# An antibody against the tryptophan-bearing helix of 8-oxo-dGTP diphosphatase

A tryptophan sits among charged residues on a helix of 8-oxo-dGTP diphosphatase from Bacillales. Its broad aromatic ring, flanked by a lysine, an arginine and several glutamates, is the landmark of the site that this antibody Fv faces. All structures and outcomes here are computed, not measured, with each effect judged by how a structure prediction model scores the interface.

Target sequence: MEMIKYTQLGVYGVLVKNDKVLLIKKARGPHTGKWDFPGGSIEFGEEPYETLKREFWEETGITSLKGLLHDSISYTLVYPYNDTQLEELHHIGIIYNVSLPDVSFELKTDGDGIDSDGAEWIEIKQLNSLALPPFVKKIMLGHY

Starting antibody: VH: EVQLVESGGGLVQPGGSLRLSCAASGFTFSKYLMSWVRQAPGKGLEWVSVISSKGVTGYADSVKGRFTISRHNSKNTLYLQMNSLRAEDTAVYYCARRQQLGFVWGQGTTVTVSS VL: DIVMTQSPSFLSASVGDRVTITCRASQGIDSPDLAWYQQKPGKAPKLLIYAASNLRSGVPSRFSGSGSGTEFTLTISSLQPEDFATYYCQQSFDYVHPTFGQGTKLEIK

Co-folded model of the target and the binder:
């Protein structure tokens, strides 16, 4: 199989409230069906903080947030891209700790129709029983 | 050079409809959030609507259910369909490219709602 | 909605004066989410300051911005004839619903 190498630089937010973390269910890519942090690739010309705000709106419906830079982490993964090609992903993530102002909001349950199938509050104690991509494992479970 | 050119404004009676267009050039239109912002005569700036690159939309309460924002990425064009127009909708309507480093604005198109 | 209140709404000043315009938010906002615009009659707004204090490329250095939380200021250190305009602050802390101050009209004395 041919191997294509690809680097993705993304921004992700960790929003924890009442022993739950806000996660989105991935709709495509190597982590389809797994529960990931809200976030995604930096668009050309975006500041990372703008990426965080845009992705939270698109994936969760949250329009107002405060983000504090927490960490930058990465992983590599080899997976079948199609029947004849493998892809080696180097995924670099800029991670923010996210908090909400004292306003009400309604969570999106149907996702953005492209990258996610919707957002849910997930009990942190239940994370070990879920399919999780590497960034969630690293940040929430300490699995390096 | 980034350019945003609005069109489709005019005089319309209350209850009528108009469709505004914004032709974009000088940037990769399909990758940007786009907005409409309006300014009533002698008044300040009021945000109207936003659409993301993925088609997720937001509206000001004053226009929800009456206005529809849309985009045609291959034509580099943003639209605002305005229905059930009211006198308070009279304004200059600006097309804007959303960016945290500040909005990039068009020249505006004038909508007048009058009997 | 996050209400942005500018002070003053109207200012009369002479060329060479130092002027200061204040913008107060109805709740705390992050400095990256605060911008200032200049608007002349019949023209679209122009960005002057982004992220509360950063000067847009091509904007004269006599303009400066400061502030955090709920209070922000725009300062013109030495007023020039081309600076007579209306000035607006804008928050984008609510990413979907940015709001603008009511404006400050700066006129020649």
């Amino acid at each position: 199989m041919e191997m294509i190498k690809y680097t993705q630089l993304g921004v992700y937010g960790v929003l924890v409230k009442n022993d739950k973390v806000l996660l989105i269910k991935k709709a495509r890519g190597p982590h389809t069906g797994k529960w990931d942090f809200p976030g995604g690739s930096i668009e050309f010309g975006e500041e990372p903080y703008e990426t965080l705000k845009r992705e939270f709106w698109e994936e969760t419906g949250i329009t107002s947030l405060k983000g504090l830079l927490h960490d930058s982490i990465s992983y590599t993964l080899v997976y079948p891209y199609n029947d004849t090609q493998l892809e080696e992903l180097h995924h670099i993530g800029i991670i923010y700790n996210v908090s909400l102002p004292d306003v009400s909001f309604e969570l999106k349950t149907d996702g953005d129709g492209i990258d996610s199938d919707g957002a849910e509050w997930i009990e942190i104690k239940q994370l070990n029983s879920l399919a999780l991509p590497p960034f969630v494992k690293k940040i929430m479970l300490g699995h390096y | 050079e980034v350019q945003l050119v609005e069109s489709g404004g005019g005089l319309v009676q209350p209850g009528g409809s108009l469709r505004l267009s914004c032709a974009a050039s000088g940037f990769t239109f399909s990758k940007y959030l786009m907005s409409w912002v309006r300014q009533a005569p002698g008044k300040g700036l009021e945000w109207v609507s936003v659409i993301s690159s993925k088609g997720v939309t937001g509206y000001a309460d004053s226009v929800k259910g009456r206005f529809t924002i849309s985009r045609h990425n291959s034509k580099n064009t943003l639209y605002l369909q305005m229905n059930s127009l009211r006198a308070e909708d009279t304004a200059v309507y600006y097309c804007a490219r959303r960016q945290q480093l500040g909005f990039v604005w068009g020249q505006g198109t004038t909508v007048t709602v009058s009997s | 909605d996050i209400v942005m209140t500018q002070s003053p709404s109207f200012l009369s000043a002479s060329v060479g004066d130092r002027v200061t315009i204040t913008c107060r938010a109805s709740q705390g906002i992050d400095s990256p989410d605060l911008a200032w615009y200049q608007q002349k009659p019949g023209k679209a707004p122009k960005l002057l300051i982004y992220a509360a204090s950063n000067l847009r490329s091509g904007v004269p250095s006599r303009f400066s911005g400061s502030g955090s939380g709920t209070e922000f200021t725009l300062t013109i250190s030495s007023l020039q004839p081309e600076d007579f305009a209306t000035y607006y602050c804008q928050q984008s802390f609510d990413y979907v619903h940015p709001t603008f101050g009511q404006g400050t009209k700066l006129e020649i004395k």

HC and LC mark residues of the antibody's heavy and light chains, and residues without a prefix belong to the target. Numbering runs sequentially along each chain.

In the starting model, the tryptophan, Trp57, lies between the two chains, touched by HC Leu33, HC Val50, HC Ser52, HC Val56, LC Tyr95 and LC Val96. HC Lys54 reaches an acidic cluster, while LC Asp33 pairs with Lys53. Each mutant is made from and compared with the baseline, meaning the best design so far.

## 1. LC Phe93Tyr + LC Asp94Leu

This pair of CDR-L3 substitutions is far inferior to the starting design by the score. In the baseline, LC Phe93 rests against Ser64, Leu65 and Pro101 and hydrogen-bonds to Lys53 through its backbone, while LC Asp94 bonds to Thr63.

The mutant cannot be placed reliably, so its contacts are unknown. Leucine cannot make aspartate's side-chain hydrogen bond, and tyrosine's hydroxyl may crowd the target loop, but either explanation is an inference.

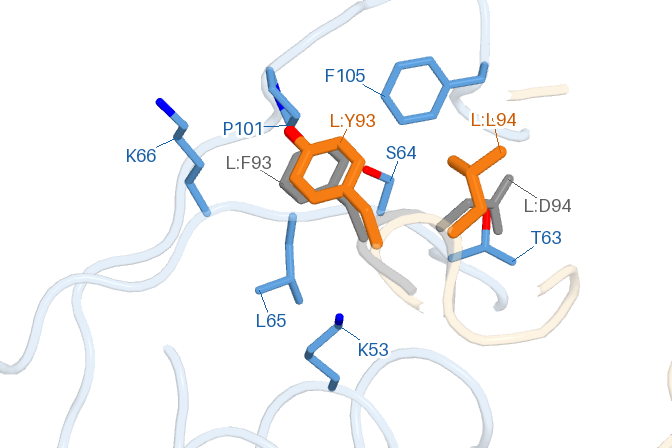
LC Phe93Tyr + LC Asp94Leu near Lys53, Thr63, Leu65 and Pro101, with old side chains gray, new ones orange and target residues blue. Here and below, any dashes link polar atoms that lie close in one sampled model; the discussion ignores those that don't recur across predictions.

## 2. HC Leu33Val + LC Asn54Ser

By the score, this mutant is superior, and both substitutions enter the baseline. HC Leu33 in CDR-H1 touches Arg54 and Trp57, whereas the shorter valine keeps only Arg54. LC position 54, in CDR-L2, has no lasting contact as either asparagine or serine.

A smaller residue may let the other side chains settle around the tryptophan. However, the contacts show no obvious gain, and neither substitution is tested alone.

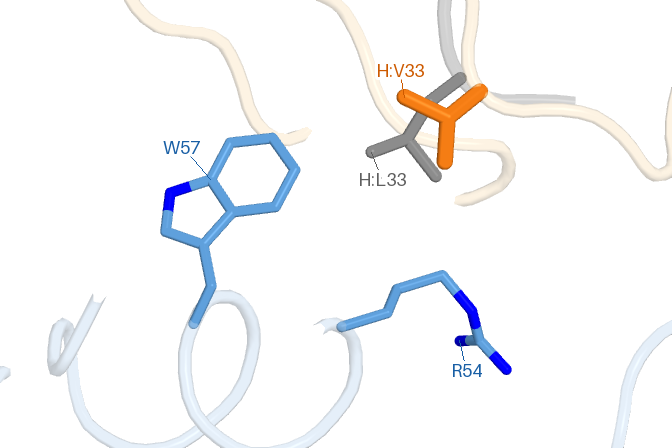
HC Leu33Val beside Arg54 and Trp57.

## 3. HC Arg98Pro + HC Gln100Arg

Together these CDR-H3 substitutions prove superior by the score and are carried forward. HC position 98 only grazes Glu50, before and after. HC Gln100 lies against Glu47 and Glu50, with a backbone hydrogen bond to the latter. Arginine keeps the Glu50 contacts, leaves Glu47 and adds a backbone-to-backbone bond with Gly45.

Nearby, HC Gln99 gains a bond to Glu43 and packing against Gly45, and HC Tyr32 trades a hydrogen bond to Phe44 for packing. A positive charge plausibly suits this acidic stretch, but no salt bridge appears, so loop shape may matter as much.

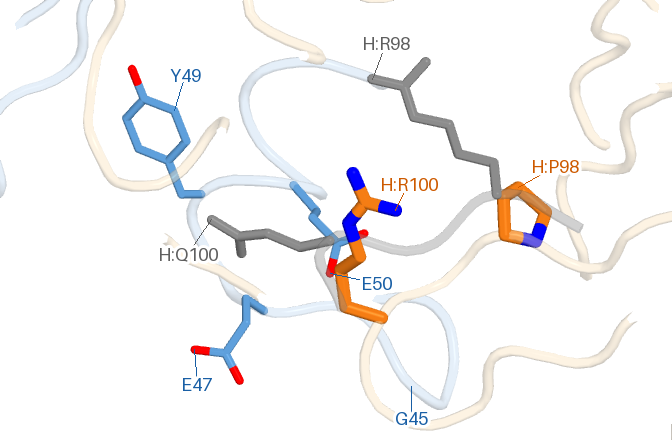
HC Arg98Pro + HC Gln100Arg with Gly45, Glu47, Tyr49 and Glu50.

## 4. HC Gln99Glu + LC Ser31Asn

The score rates this mutant far inferior, so the baseline stands. HC Gln99 bonds to Glu43 and lies against Gly45 and Glu46, while glutamate merely brushes Glu50. LC position 31, in CDR-L1, has no steady contact in either form.

The likeliest cause is repulsion between the new carboxylate and the target's glutamates. HC Arg100 gains a salt bridge to Glu47 but loses its Gly45 bond, and CDR-H1 loses packing against Phe44 and Arg54. An added salt bridge does not guarantee a better interface.

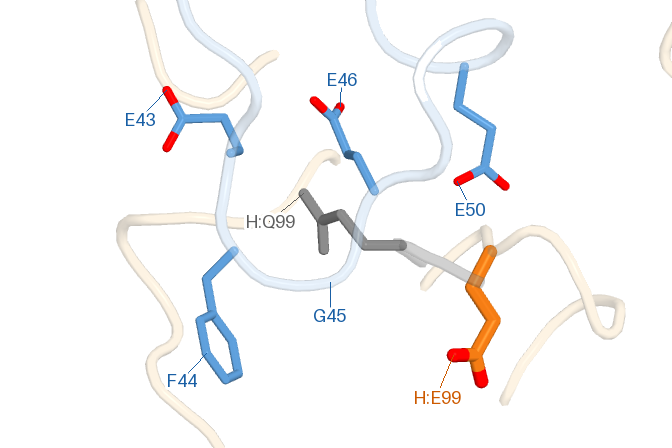
HC Gln99Glu near Glu43, Gly45, Glu46 and Glu50.

## 5. HC Ser53Val + LC Tyr50Arg

This combination is inferior by a wide margin and is dropped. In CDR-H2, HC Ser53 only skims Glu43 and Glu58, and valine remains similarly marginal. The framework residue LC Tyr50 leans on Glu47, but arginine finds no steady partner despite its complementary charge.

CDR-H3 also loses its bonds to Glu43 and Gly45. The tyrosine may help support that loop, though a cost from valine cannot be excluded.

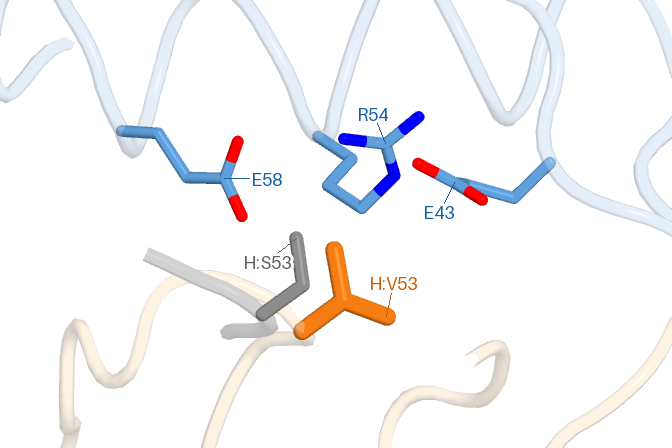
HC Ser53Val with Glu43, Arg54 and Glu58.

## 6. HC Ser52Thr + LC Tyr95Lys

With these substitutions the design is far inferior by the score, and neither is kept. HC Ser52 contacts Trp57 and hydrogen-bonds to Glu58. LC Tyr95 spreads across Lys53, Arg54 and Trp57, and its backbone pairs with that of Thr63.

The model finds no trustworthy arrangement for the mutant. Lysine removes an aromatic surface and brings positive charge toward two basic residues, which is probably costly. Threonine's extra methyl group may also crowd the helix.

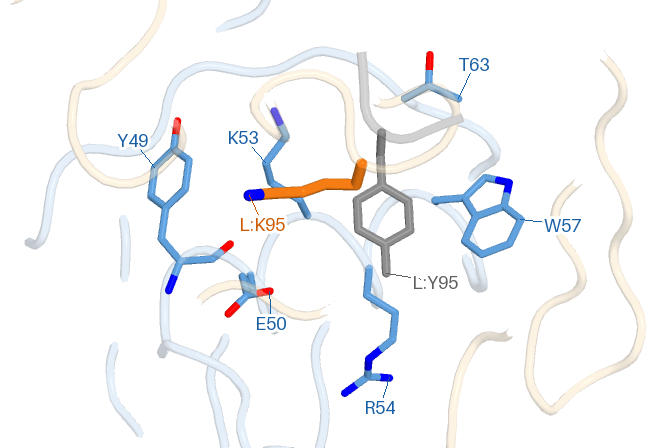
LC Tyr95Lys, laid onto the earlier design's pose, near Lys53, Arg54, Trp57 and Thr63.

## 7. HC Ser52Glu + LC Tyr50Glu

Introducing these two glutamates gives a far inferior score, leaving the baseline unchanged. The predicted complex is too uncertain to read, but the old contacts suggest a reason. HC Ser52 bonds to Glu58 and LC Tyr50 touches Glu47, so each substitution would set one acid against another. At HC position 52, the added bulk beside Trp57 could compound the problem.

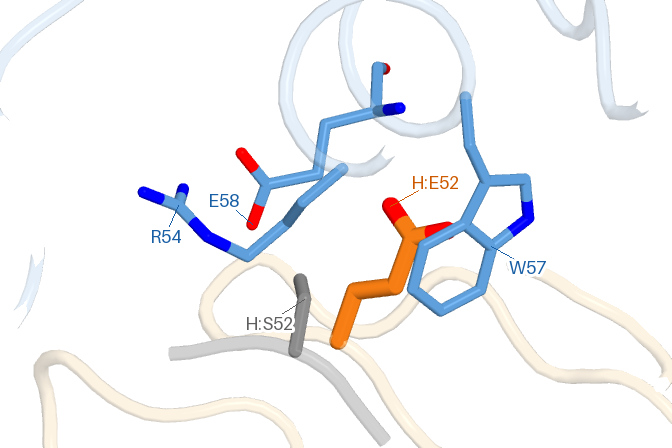
HC Ser52Glu, laid onto the earlier design's pose, beside Arg54, Trp57 and Glu58.

## 8. HC Val33Lys + LC Phe93His

This mutant also scores as far inferior and is set aside. In the baseline, HC Val33 touches Arg54 and makes a backbone bond to Glu43. Lysine holds neither contact, perhaps because Arg54 repels it.

Histidine at LC position 93 retains the backbone bond to Lys53 but loses phenylalanine's packing against Ser64, Leu65 and Pro101. A smaller, more polar ring seems a poor fit for that patch. Elsewhere, HC Lys54 loses its salt bridge to Glu55.

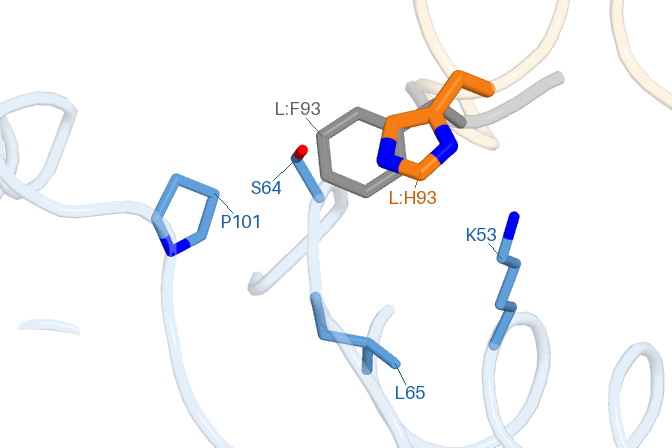
LC Phe93His with Lys53, Ser64, Leu65 and Pro101.

## 9. HC Arg100Pro + LC Asp33Glu

The baseline is far superior to this mutant by the score and stays in place. HC Arg100 uses its backbone to bond with Gly45 and Glu50, and LC Asp33 in CDR-L1 forms a salt bridge with Lys53.

No dependable pose emerges after the change. Proline lacks a backbone amide hydrogen and restricts loop geometry, so it could disrupt those bonds. Glutamate preserves the light chain's charge but may carry it too far out.

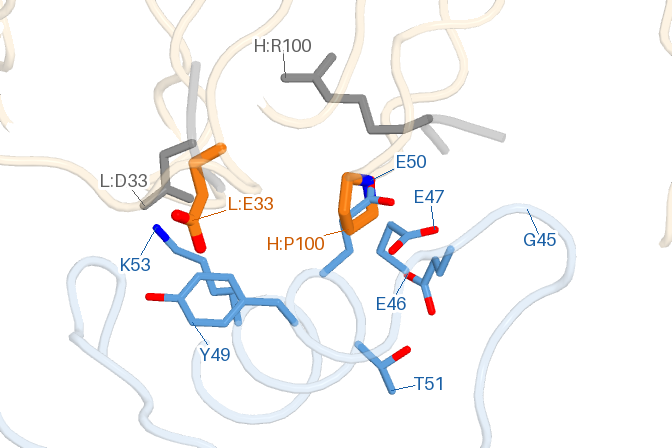
HC Arg100Pro + LC Asp33Glu, laid onto the earlier design's pose, near Gly45, Glu47, Glu50 and Lys53.

## 10. HC Val56Gly + LC Asp33Glu

By the score this pairing is far inferior, and it is discarded. HC Val56 normally covers part of Trp57 and Glu58. Glycine would remove that cover and loosen CDR-H2, although the mutant's placement is too uncertain to confirm this.

LC Asp33Glu is shared with the previous mutant, raising the suspicion that the Lys53 salt bridge needs the shorter acid. Each time, though, its companion substitution could explain the loss.

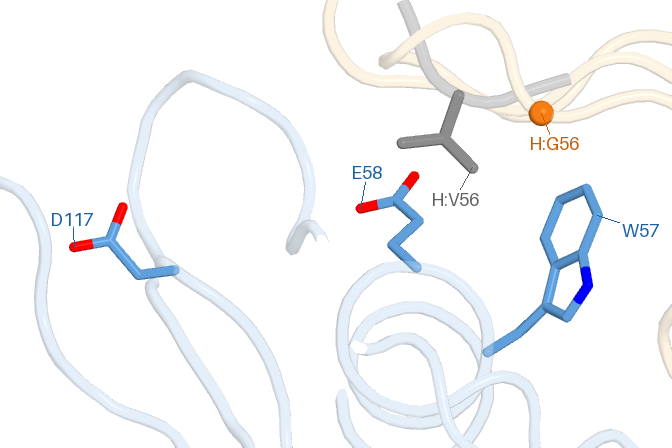
HC Val56Gly near Trp57, Glu58 and Asp117.

## 11. HC Lys31Tyr + HC Leu101Tyr

The two tyrosines leave the design far inferior by the score, and the baseline holds. HC Lys31 scarcely reaches Glu43, and its replacement gains packing against Phe44. HC Leu101, however, lies against Gly45 and shares a backbone bond with it, while tyrosine there has no steady contact.

HC Tyr32, HC Val33 and HC Gln99 also lose contacts. One or both larger rings may displace the heavy-chain loops.

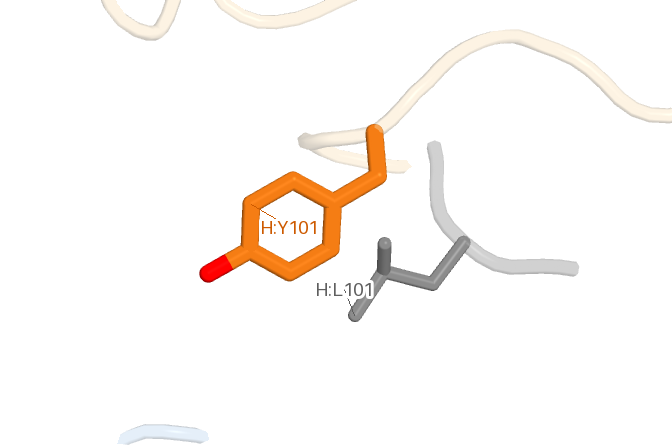
HC Leu101Tyr, with the old binder laid onto the new pose and no target residue close enough to draw.

## 12. HC Ile51Thr + HC Val56Phe

A far inferior score follows these CDR-H2 substitutions, so neither is retained. HC Ile51 has only glancing contact with Trp57, whereas HC Val56 sits directly against Trp57 and Glu58.

The mutant yields no reliable picture of its interface. Phenylalanine may be too large for valine's place, and threonine may weaken the loop's hydrophobic support. Together with the glycine mutant, this hints at a preference for moderate size at HC position 56.

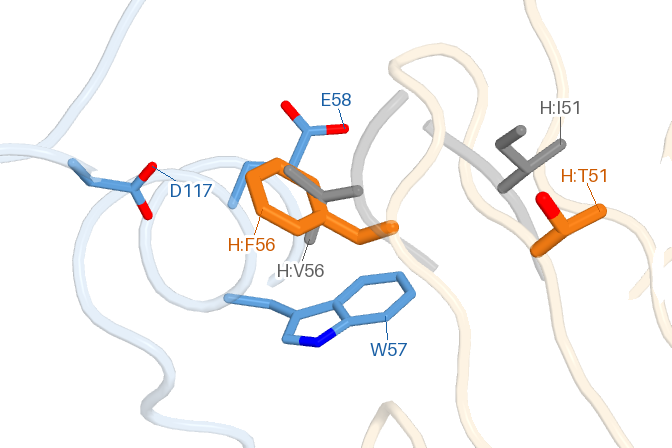
HC Ile51Thr + HC Val56Phe with Trp57, Glu58 and Asp117.

## 13. HC Pro98Arg + HC Gly102Ala

This CDR-H3 mutant is superior by the score and becomes the baseline. HC Pro98 and HC Gly102 only graze Glu50 and Gly45, respectively, and neither replacement has a steady target contact.

The visible changes are in their neighbours. HC Leu101 gains packing against Tyr49 and Glu50, while HC Gln99 gives up Glu43 and Gly45, and HC Tyr32 leaves Phe44. Removing a proline and a glycine changes the backbone shapes available, which may shift the loop toward the helix. The return to HC Arg98 also shows that proline is not required in this setting.

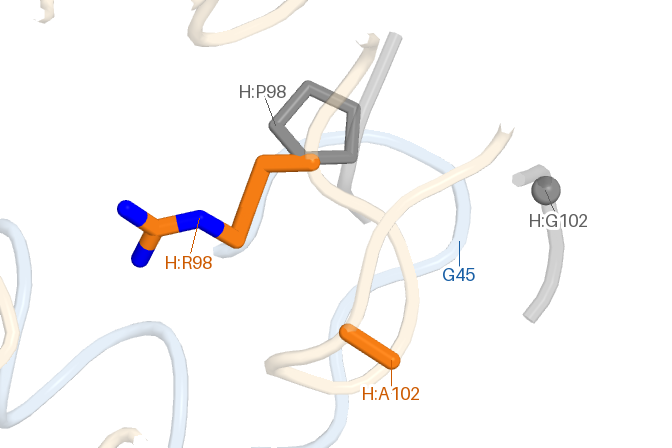
HC Pro98Arg + HC Gly102Ala near Gly45.

## 14. HC Arg100Trp + LC Val96Phe

These aromatic substitutions are far inferior by the score and are not adopted. Tryptophan keeps the backbone bond from HC position 100 to Glu50, and phenylalanine touches Trp57 and Thr63 just as LC Val96 does.

The losses lie elsewhere: LC Asp30 loses a salt bridge to Lys66, and LC Ser92 loses its backbone bond to Lys53. Extra bulk may nudge the light chain out of position, and removing a positive charge near the glutamates may add to the cost.

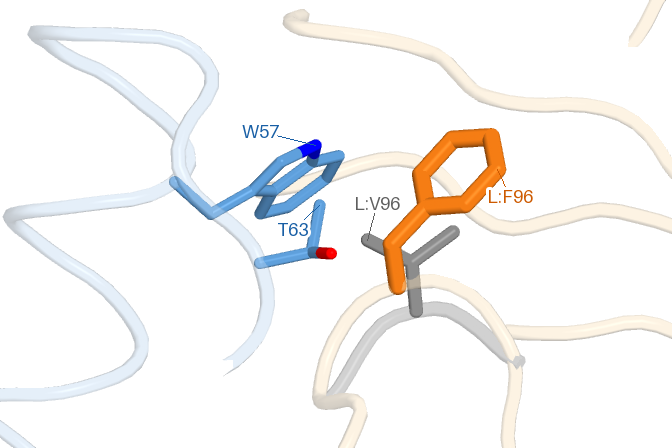
LC Val96Phe beside Trp57 and Thr63.

## 15. HC Ser53Asn + LC Ser92Ala

This mutant is about level with the baseline, which is retained. HC Ser53 hardly reaches Glu58, whereas asparagine hydrogen-bonds to Glu43, and HC Lys31 gains a salt bridge to that same residue. Meanwhile, alanine at LC position 92 loses serine's backbone bond to Lys53. The gains and the loss may cancel, or each may count for little.

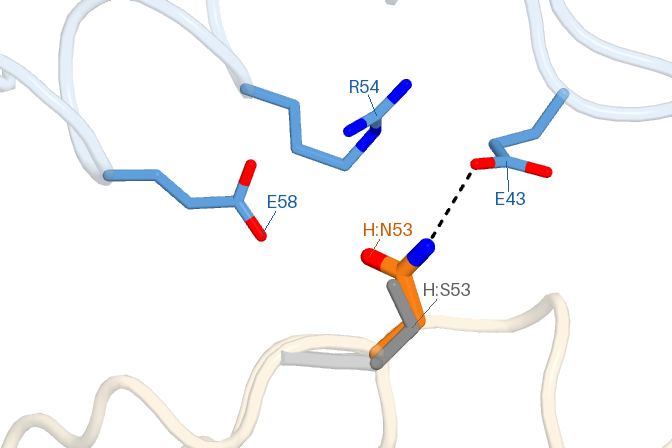
HC Ser53Asn with Glu43, Arg54 and Glu58.

## The resulting design

The best design is mutant 13, which is far superior to the start by the score and has a confidently predicted interface. Its net substitutions are HC Leu33Val + HC Gln100Arg + HC Gly102Ala + LC Asn54Ser.

Final antibody: VH: EVQLVESGGGLVQPGGSLRLSCAASGFTFSKYVMSWVRQAPGKGLEWVSVISSKGVTGYADSVKGRFTISRHNSKNTLYLQMNSLRAEDTAVYYCARRQRLAFVWGQGTTVTVSS VL: DIVMTQSPSFLSASVGDRVTITCRASQGIDSPDLAWYQQKPGKAPKLLIYAASSLRSGVPSRFSGSGSGTEFTLTISSLQPEDFATYYCQQSFDYVHPTFGQGTKLEIK

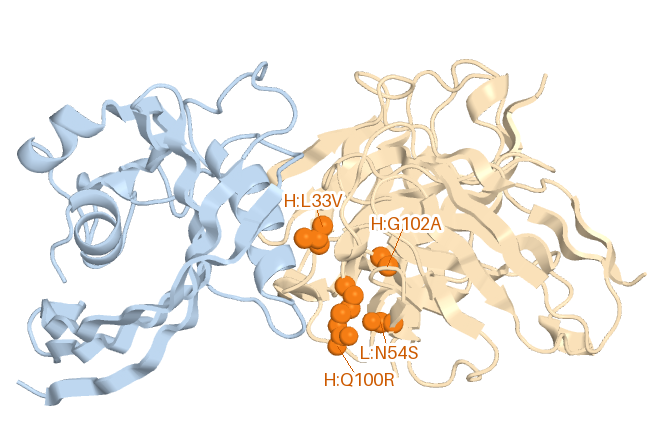
The whole final complex, with the target pale blue, the binder pale orange and side chains that differ from the start as orange spheres.

## What this target wants from a binder

The predictions favor a close-fitting enclosure for Trp57, built from compact side chains at HC Val50, HC Ser52, HC Val56 and LC Val96, together with the aromatic ring of LC Tyr95. Beside it, they favor a small hydrophobic residue at HC position 33 against Arg54, and phenylalanine at LC position 93 against Leu65 and Pro101.

Around this core, the favored charges follow the local surface. HC Lys54 meets Glu55, Glu58, Asp112 and Asp115, despite lying near Arg54, while LC Asp30 and LC Asp33 pair with Lys66 and Lys53, respectively. The favored CDR-H3 offers backbone bonds to Glu50 from HC Arg100 and HC Leu101 and lays the leucine along the helix.

Because the substitutions come in pairs, rules for single positions remain inferences. With that limit, the predictions favor avoiding acids at HC positions 52 and 99, lysine at HC position 33 or LC position 95, and proline at HC position 100. They also favor keeping the valines around Trp57 over either removing their side chains or enlarging them into rings.